# Mutating a nanobody against a YdeI/OmpD-associated protein

The target was a YdeI/OmpD-associated family protein from Thermocaproicibacter melissae. Its binding site was mostly helical, with a methionine-rich hydrophobic patch beside a more polar surface.

Target sequence: MMDDKKKSGAELPIGLMMSLAMNPDAMKNFSQLDDEKQSSVIRYIESANTGDEARTRIGDAVDELSKGNIQFFG

Starting nanobody (VHH): QVQLVESGGRLVQTGGSLRLSCAASGDTRYIEFVGWFRQAPGKEREFVAAISLSDGSTYYADSVAGRFTISRDNAKNTVALQMNSLKPEDTAIYYCAADDFPPDSPEKDYWGQGTQVTVSS

Backbone model:
Amino acid sequence: MMDDKKKSGAELPIGLMMSLAMNPDAMKNFSQLDDEKQSSVIRYIESANTGDEARTRIGDAVDELSKGNIQFFG
Amino acid sequence: QVQLVESGGRLVQTGGSLRLSCAASGDTRYIEFVGWFRQAPGKEREFVAAISLSDGSTYYADSVAGRFTISRDNAKNTVALQMNSLKPEDTAIYYCAADDFPPDSPEKDYWGQGTQVTVSS
Repeated sequence: MMDDKKKSGAELPIGLMMSLAMNPDAMKNFSQLDDEKQSSVIRYIESANTGDEARTRIGDAVDELSKGNIQFFG
Repeated sequence: QVQLVESGGRLVQTGGSLRLSCAASGDTRYIEFVGWFRQAPGKEREFVAAISLSDGSTYYADSVAGRFTISRDNAKNTVALQMNSLKPEDTAIYYCAADDFPPDSPEKDYWGQGTQVTVSS
């Protein structure tokens, strides 16, 4: 069932938020993305079907963001 | 399949210290991150601190950096938040959160029920 806390307050998956927090360059570049590109990053991660896939996608996203490569997401 | 229980919240004076604890139970094998968030009345939940369970790396929100320390006790499946030099603006419900990455089923976020911290003038 839908978690009211996640719906009202969290726009980022926790794993993404924490991974960005631990990579300041990626965090900076993520925060500079417009809403559509931020949503594309989130959808890329949320479409994963397993935890292994999600972990990999978060790592890839943070890595590309730290390099400033926003074309990776769309 | 993971439960998080916070403890340690109470009333404390400005300048004081407080230690929060987050106990995890259930299948914790695939948790990568544990962190603390807080929410003051009428405000959005905000990030406070996080620790990576894989390598022990830590990160802090600018508002708490230098005053708060997150740490881990692997033997007890607990993560602690040491809060020093407390200010009235630190008043909030503090939530423990974890992100779980099971290899064969979807990723899931887990949240505790929260513990109230009140910092008085």

Nothing was measured at the bench: all structures and effects on binding were computed. Residues are numbered sequentially along each chain, without an antibody numbering scheme.

In the starting model, binder residues F33, F37, F47, A50, S52 and Y59 covered the patch around target M17, M18 and M22. The binder's D99, D109 and W111 gathered around target I14. In CDR3, F101 lay against target G51, A54, R55 and I58, while E32 in CDR1 formed a salt bridge with target R55. Each design was compared with the parent sequence, meaning the best one found up to that point.

## S52N

For the S52N variant, the predicted strength of binding persisted. Serine in CDR2 had rested against target M22, whereas asparagine only grazed it, which suggested that this contact contributed little. The mutation was not kept.

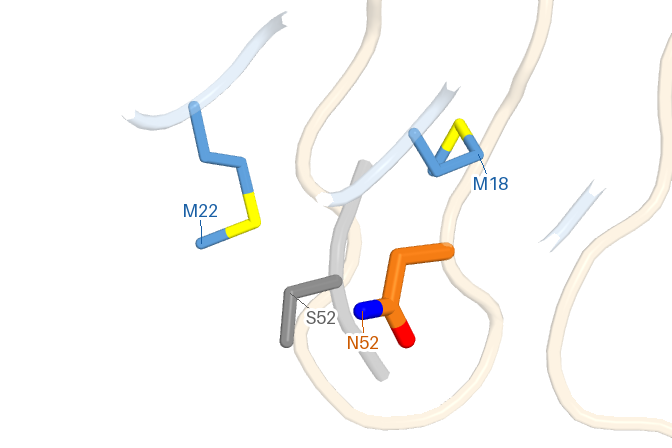
S52N near target M18 and M22, with the old side chain in gray, the new one in orange and target residues in blue. Only one of the repeated predictions is pictured each time, with dashes for its possible hydrogen bonds; the description keeps to bonds found in a majority of the models.

## P102N

Given P102N, the binder was expected to bind the target worse. The backbone of P102 in CDR3 had been hydrogen-bonded to that of target G51, and the variant could not be placed reliably. Proline restricts backbone rotation, so it may have held the loop in shape for this bond. P102 stayed.

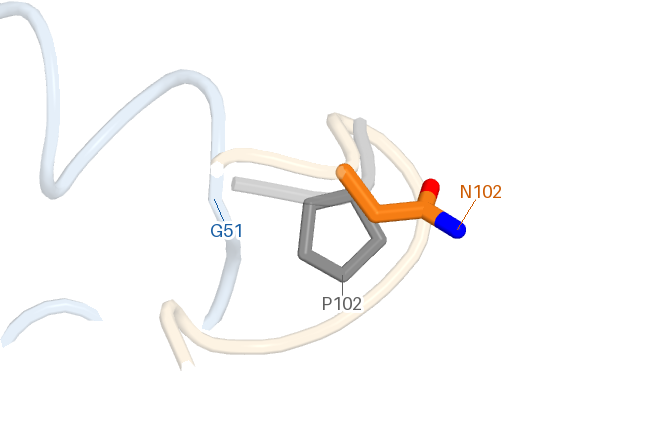
P102N laid onto the parent's pose, beside target G51.

## F33H

Introduced into the binder, F33H gave an improved computed affinity. Phenylalanine in CDR1 had contacted target G15, M18 and M22; histidine kept only the methionines, and binder D99 lost its hydrogen bond to the target G15 backbone. A smaller, more polar ring could still lie against methionine, but the contacts did not explain the gain. This design became the parent sequence.

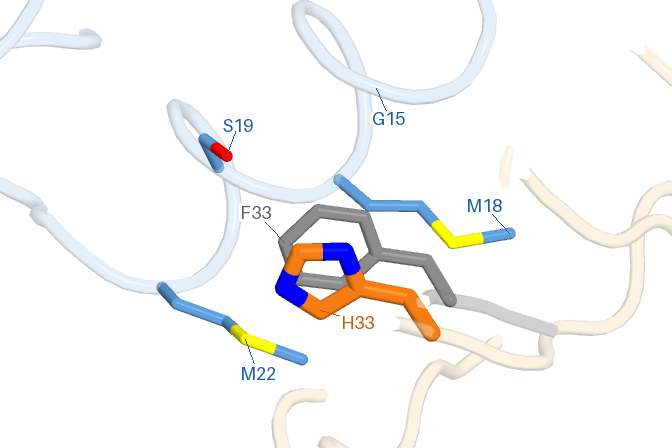
F33H with target G15, M18, S19 and M22.

## G35S/F101N/P102L

G35S/F101N/P102L seemed to diminish predicted affinity greatly, and no dependable binding geometry emerged. The mutations replaced the F101 ring with a small polar amide, removed the neighboring proline, and added a side chain where binder G35 had brushed target M18. Any of these could have contributed, and all were discarded.

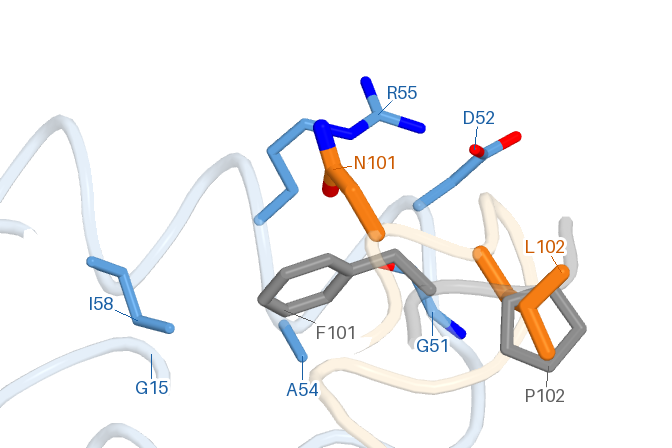
F101N and P102L laid onto the parent's pose, near target G51, A54, R55 and I58.

## G35E/F101L

Against the target, the G35E/F101L variant was predicted to perform worse than the parent sequence, and its placement was uncertain. Leucine kept binder position 101 hydrophobic but lacked the flat ring that had met target R55 and its neighbors. Glutamate may also have brought an unwelcome charge near target M18. The effects could not be separated, and neither mutation was kept.

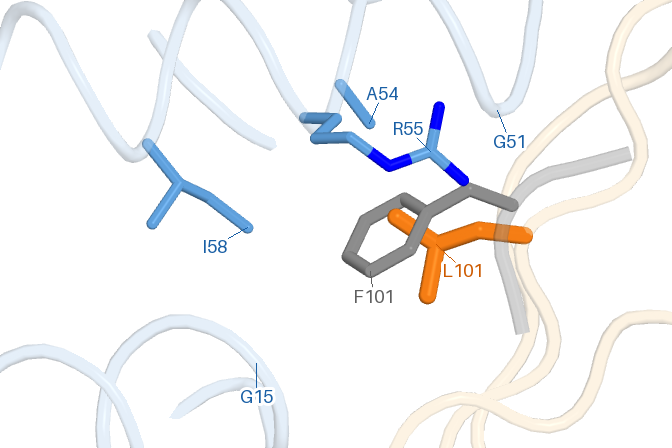
F101L with target G51, A54, R55 and I58.

## D109L

Consider D109L, which tended to worsen modelled binding. Aspartate in CDR3 had both touched target I14 and hydrogen-bonded to its backbone. Leucine kept the contact but could not form that bond. Binder W111 also lost touch with target I14, as did binder D99 with target G15. Even beside a hydrophobic residue, a polar group that satisfied the backbone appeared more useful, so D109 remained.

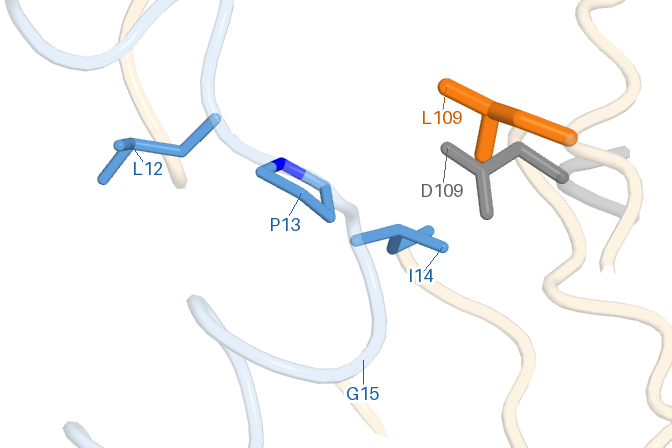
D109L with target L12, P13, I14 and G15.

## E32D/E107R

For the E32D/E107R variant, the computed strength of binding grew. The shorter D32 preserved the salt bridge to target R55 while giving up the packing that glutamate had supplied. In CDR3, R107 retained the contact with target A54 and also reached target P13. Its length and positive charge plausibly suited a surface near the acidic target E46, although neither mutation was tested alone. Both entered the parent sequence.

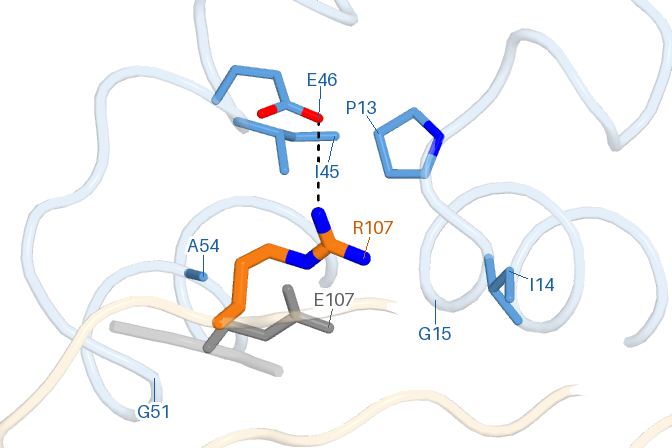
E107R with target P13, E46 and A54 among the surrounding residues.

## Y59W

With Y59W, the binder was expected to bind the target no differently. Tyrosine and tryptophan at this CDR2 position both leaned on target M22, so the larger ring found no new partner. Y59 was retained.

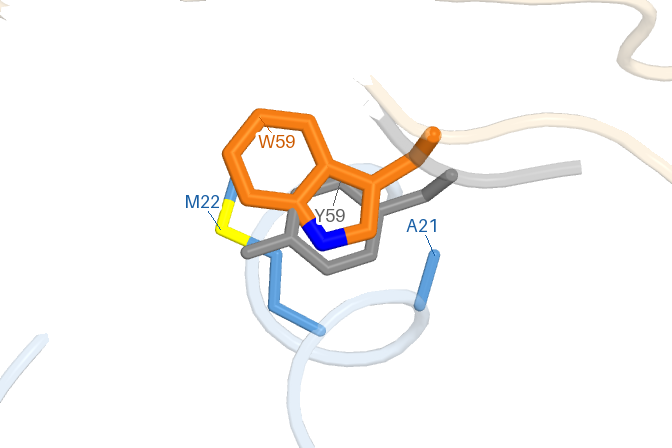
Y59W beside target A21 and M22.

## D99T

Introduced into the binder, D99T gave a compromised predicted affinity. Aspartate had lain against target I14 and G15, whereas threonine met only I14. A new contact between binder W111 and target M17 evidently did not compensate. Aspartate's shape or charge may have suited the backbone left accessible by the target's glycine, and it stayed in place.

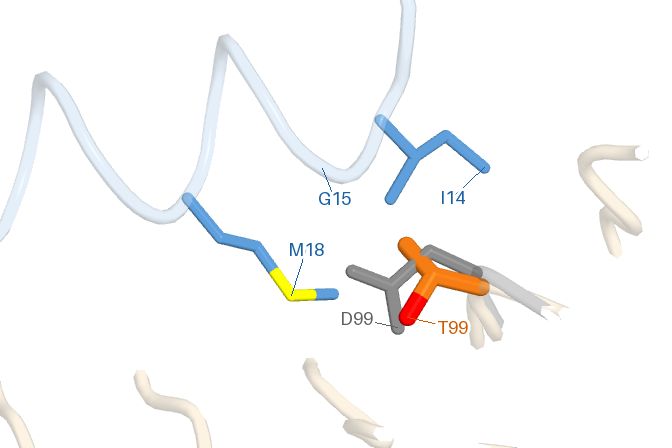
D99T with target I14, G15 and M18.

## Y30I

In the model, Y30I seemed to diminish affinity sharply. Both residues made only glancing contact with target R55, so the contacts did not account for the loss. Tyrosine may instead have supported the conformation of CDR1. The mutation was dropped.

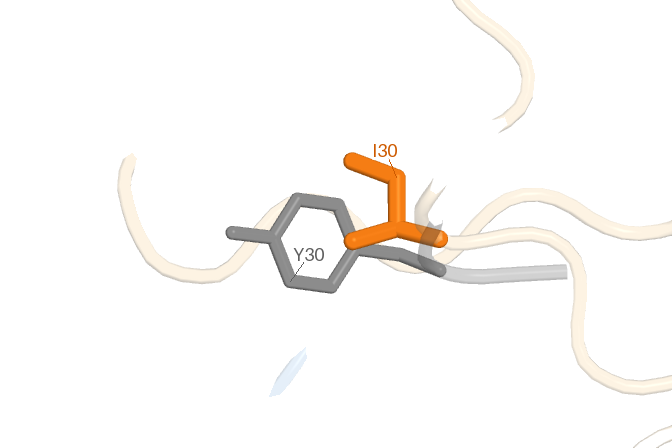
Y30I, with no target residue close enough to be drawn.

## I31T/S52K/K108R

Against the target, the I31T/S52K/K108R variant was predicted to perform better than the parent sequence. S52 by now had no persistent target contact, but lysine reached target M22, presumably using the hydrocarbon part of its long side chain. Binder positions 31 and 108 made no lasting contact before or after.

Elsewhere, binder Y59 shifted from target M22 to A21, binder A97 lost its packing against target I14, and binder E44 came near the like-charged target E11. The lysine contact was one possible source of the gain, but it was not isolated. All three mutations were carried forward.

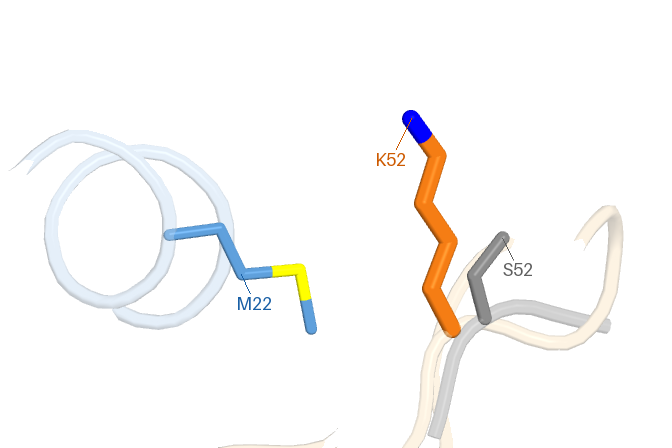
S52K beside target M22.

## Y30F/A50S/D99S

Consider next Y30F/A50S/D99S, which tended to worsen predicted binding. In the current parent, the Y30 backbone was hydrogen-bonded to target R55, which F30 merely skimmed. S50 met target M18 as alanine had, while S99, like threonine earlier, lost target G15. Binder Y59 regained target M22 and binder E44 no longer sat close to target E11, apparently without offsetting the losses. The design was set aside.

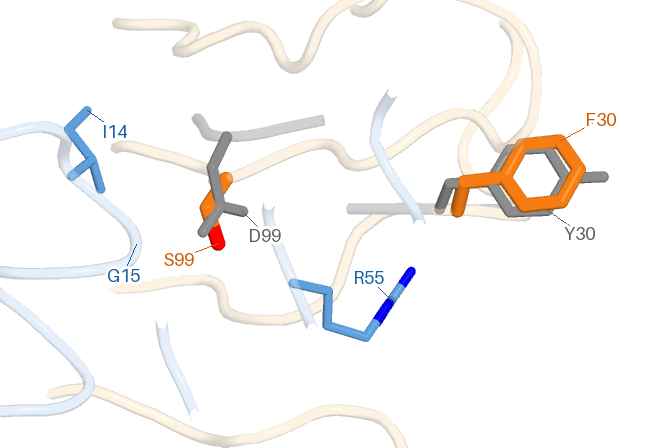
D99S and Y30F with target I14, G15 and R55.

## Y30V/G35N

For the Y30V/G35N variant, the computed strength of binding shrank greatly, and the model found no trustworthy arrangement of the complex. Valine repeated the exchange of Y30 for a branched aliphatic residue, while asparagine may have crowded the space near target M18. Neither mutation was adopted.

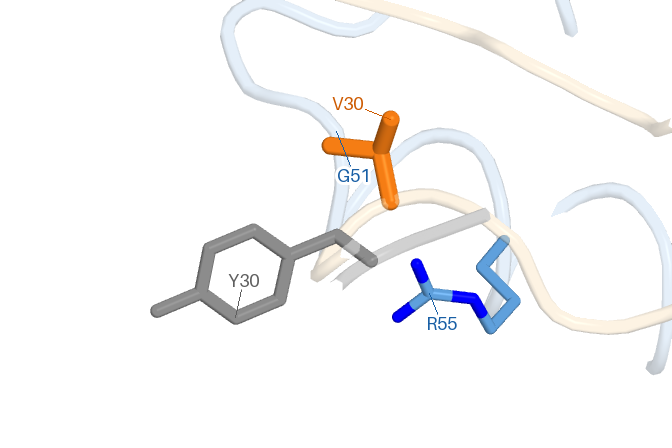
Y30V with target G51 and R55.

## P106R/Y110K

Given P106R/Y110K, the binder was expected to bind about as well as before. P106 in CDR3 had lightly touched target N49, T50 and G51. Arginine lay against target N49 and hydrogen-bonded to it and to the backbones of target E46 and A48. Binder position 110 remained at the fringe of target I14. The new bonds may have been offset by the cost of displacing water, by lost loop rigidity or by Y110K. The parent sequence was unchanged.

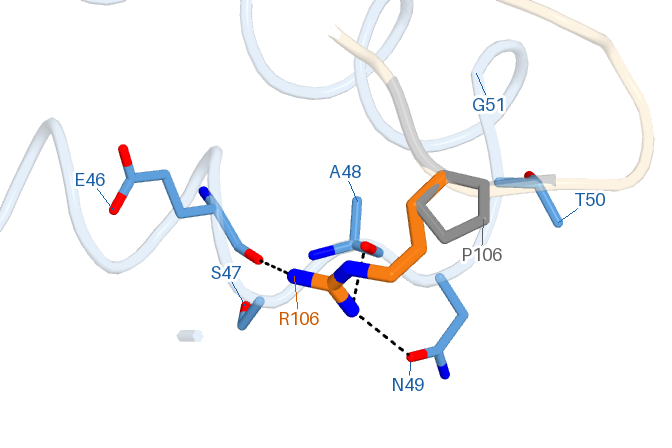
P106R beside the target segment from E46 to G51.

## H33I/D99I/R107L

Introduced together, H33I/D99I/R107L gave a severely compromised predicted affinity. I33 kept target M18 but lost M22, and I99 kept target I14 but lost G15. L107 retained target A54 while losing target P13 and the salt bridge that R107 made with target E46 in this parent.

The bond from binder Y30 to target R55 also disappeared, as did the contact of binder F101 with target A54. New contacts from binder F37, Y59 and P106 did not make up the difference. Added hydrophobicity seemed a poor substitute for matched shape and charge, and the design was rejected.

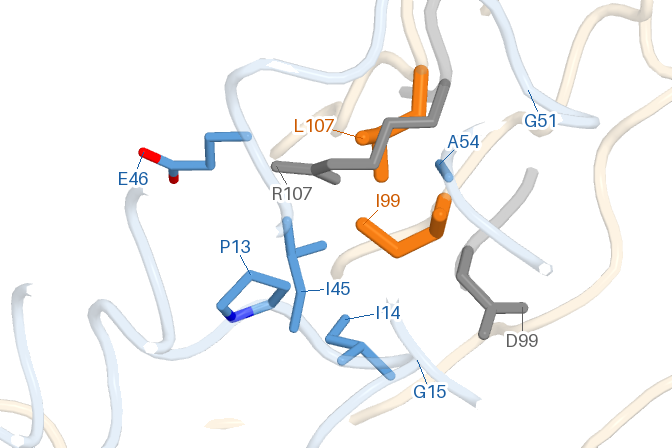
R107L and D99I near target P13, I14, G15, E46 and A54.

## A97D/D99S/F101H

A97D/D99S/F101H seemed to diminish modelled affinity steeply, leaving the binder's position unresolved. Judged from the parent, these CDR3 mutations put a charge near the hydrophobic target I14, removed the aspartate beside target G15, and made the ring facing target I58 more polar. Their separate costs were unknown, and none was kept.

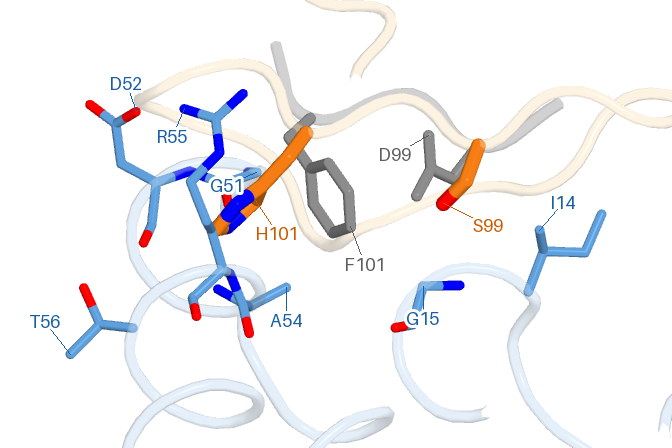
F101H and D99S laid onto the parent's pose, near target I14, G15, G51, A54 and R55.

## The resulting design: I31T/E32D/F33H/S52K/E107R/K108R

The best design combined F33H, E32D/E107R and I31T/S52K/K108R. It was predicted to bind far better than the starting nanobody, although its interface was modelled with only moderate confidence.

Final sequence: QVQLVESGGRLVQTGGSLRLSCAASGDTRYTDHVGWFRQAPGKEREFVAAIKLSDGSTYYADSVAGRFTISRDNAKNTVALQMNSLKPEDTAIYYCAADDFPPDSPRRDYWGQGTQVTVSS

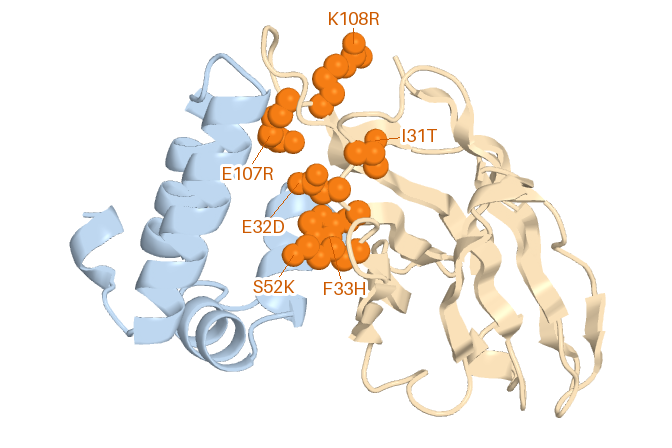
The final complex, with the target in pale blue, the binder in pale orange and side chains that differ from the start as orange spheres.

On the polar side of the site, the predictions favored a binder with phenylalanine at 101 against target G51, A54, R55 and I58, and with P102 and S105 bonding backbone to backbone with target G51. The preferred binder also offered an acid at 32 to target R55 and an arginine at 107 to target E46. Around target I14 and G15, the predictions favored aspartates at binder positions 99 and 109, with W111 alongside. The target's methionines were covered by binder H33, F37, F47, A50 and K52, of which only histidine was shown to improve predicted binding on its own.

The predictions argued against replacing binder Y30, despite its sparse contacts, and against disturbing D99, P102 or D109. Every design that altered binder G35 or F101 also fared worse, though always with other mutations present. Neither a larger ring at 59 nor the design with extra hydrogen bonds from 106 brought a predicted gain.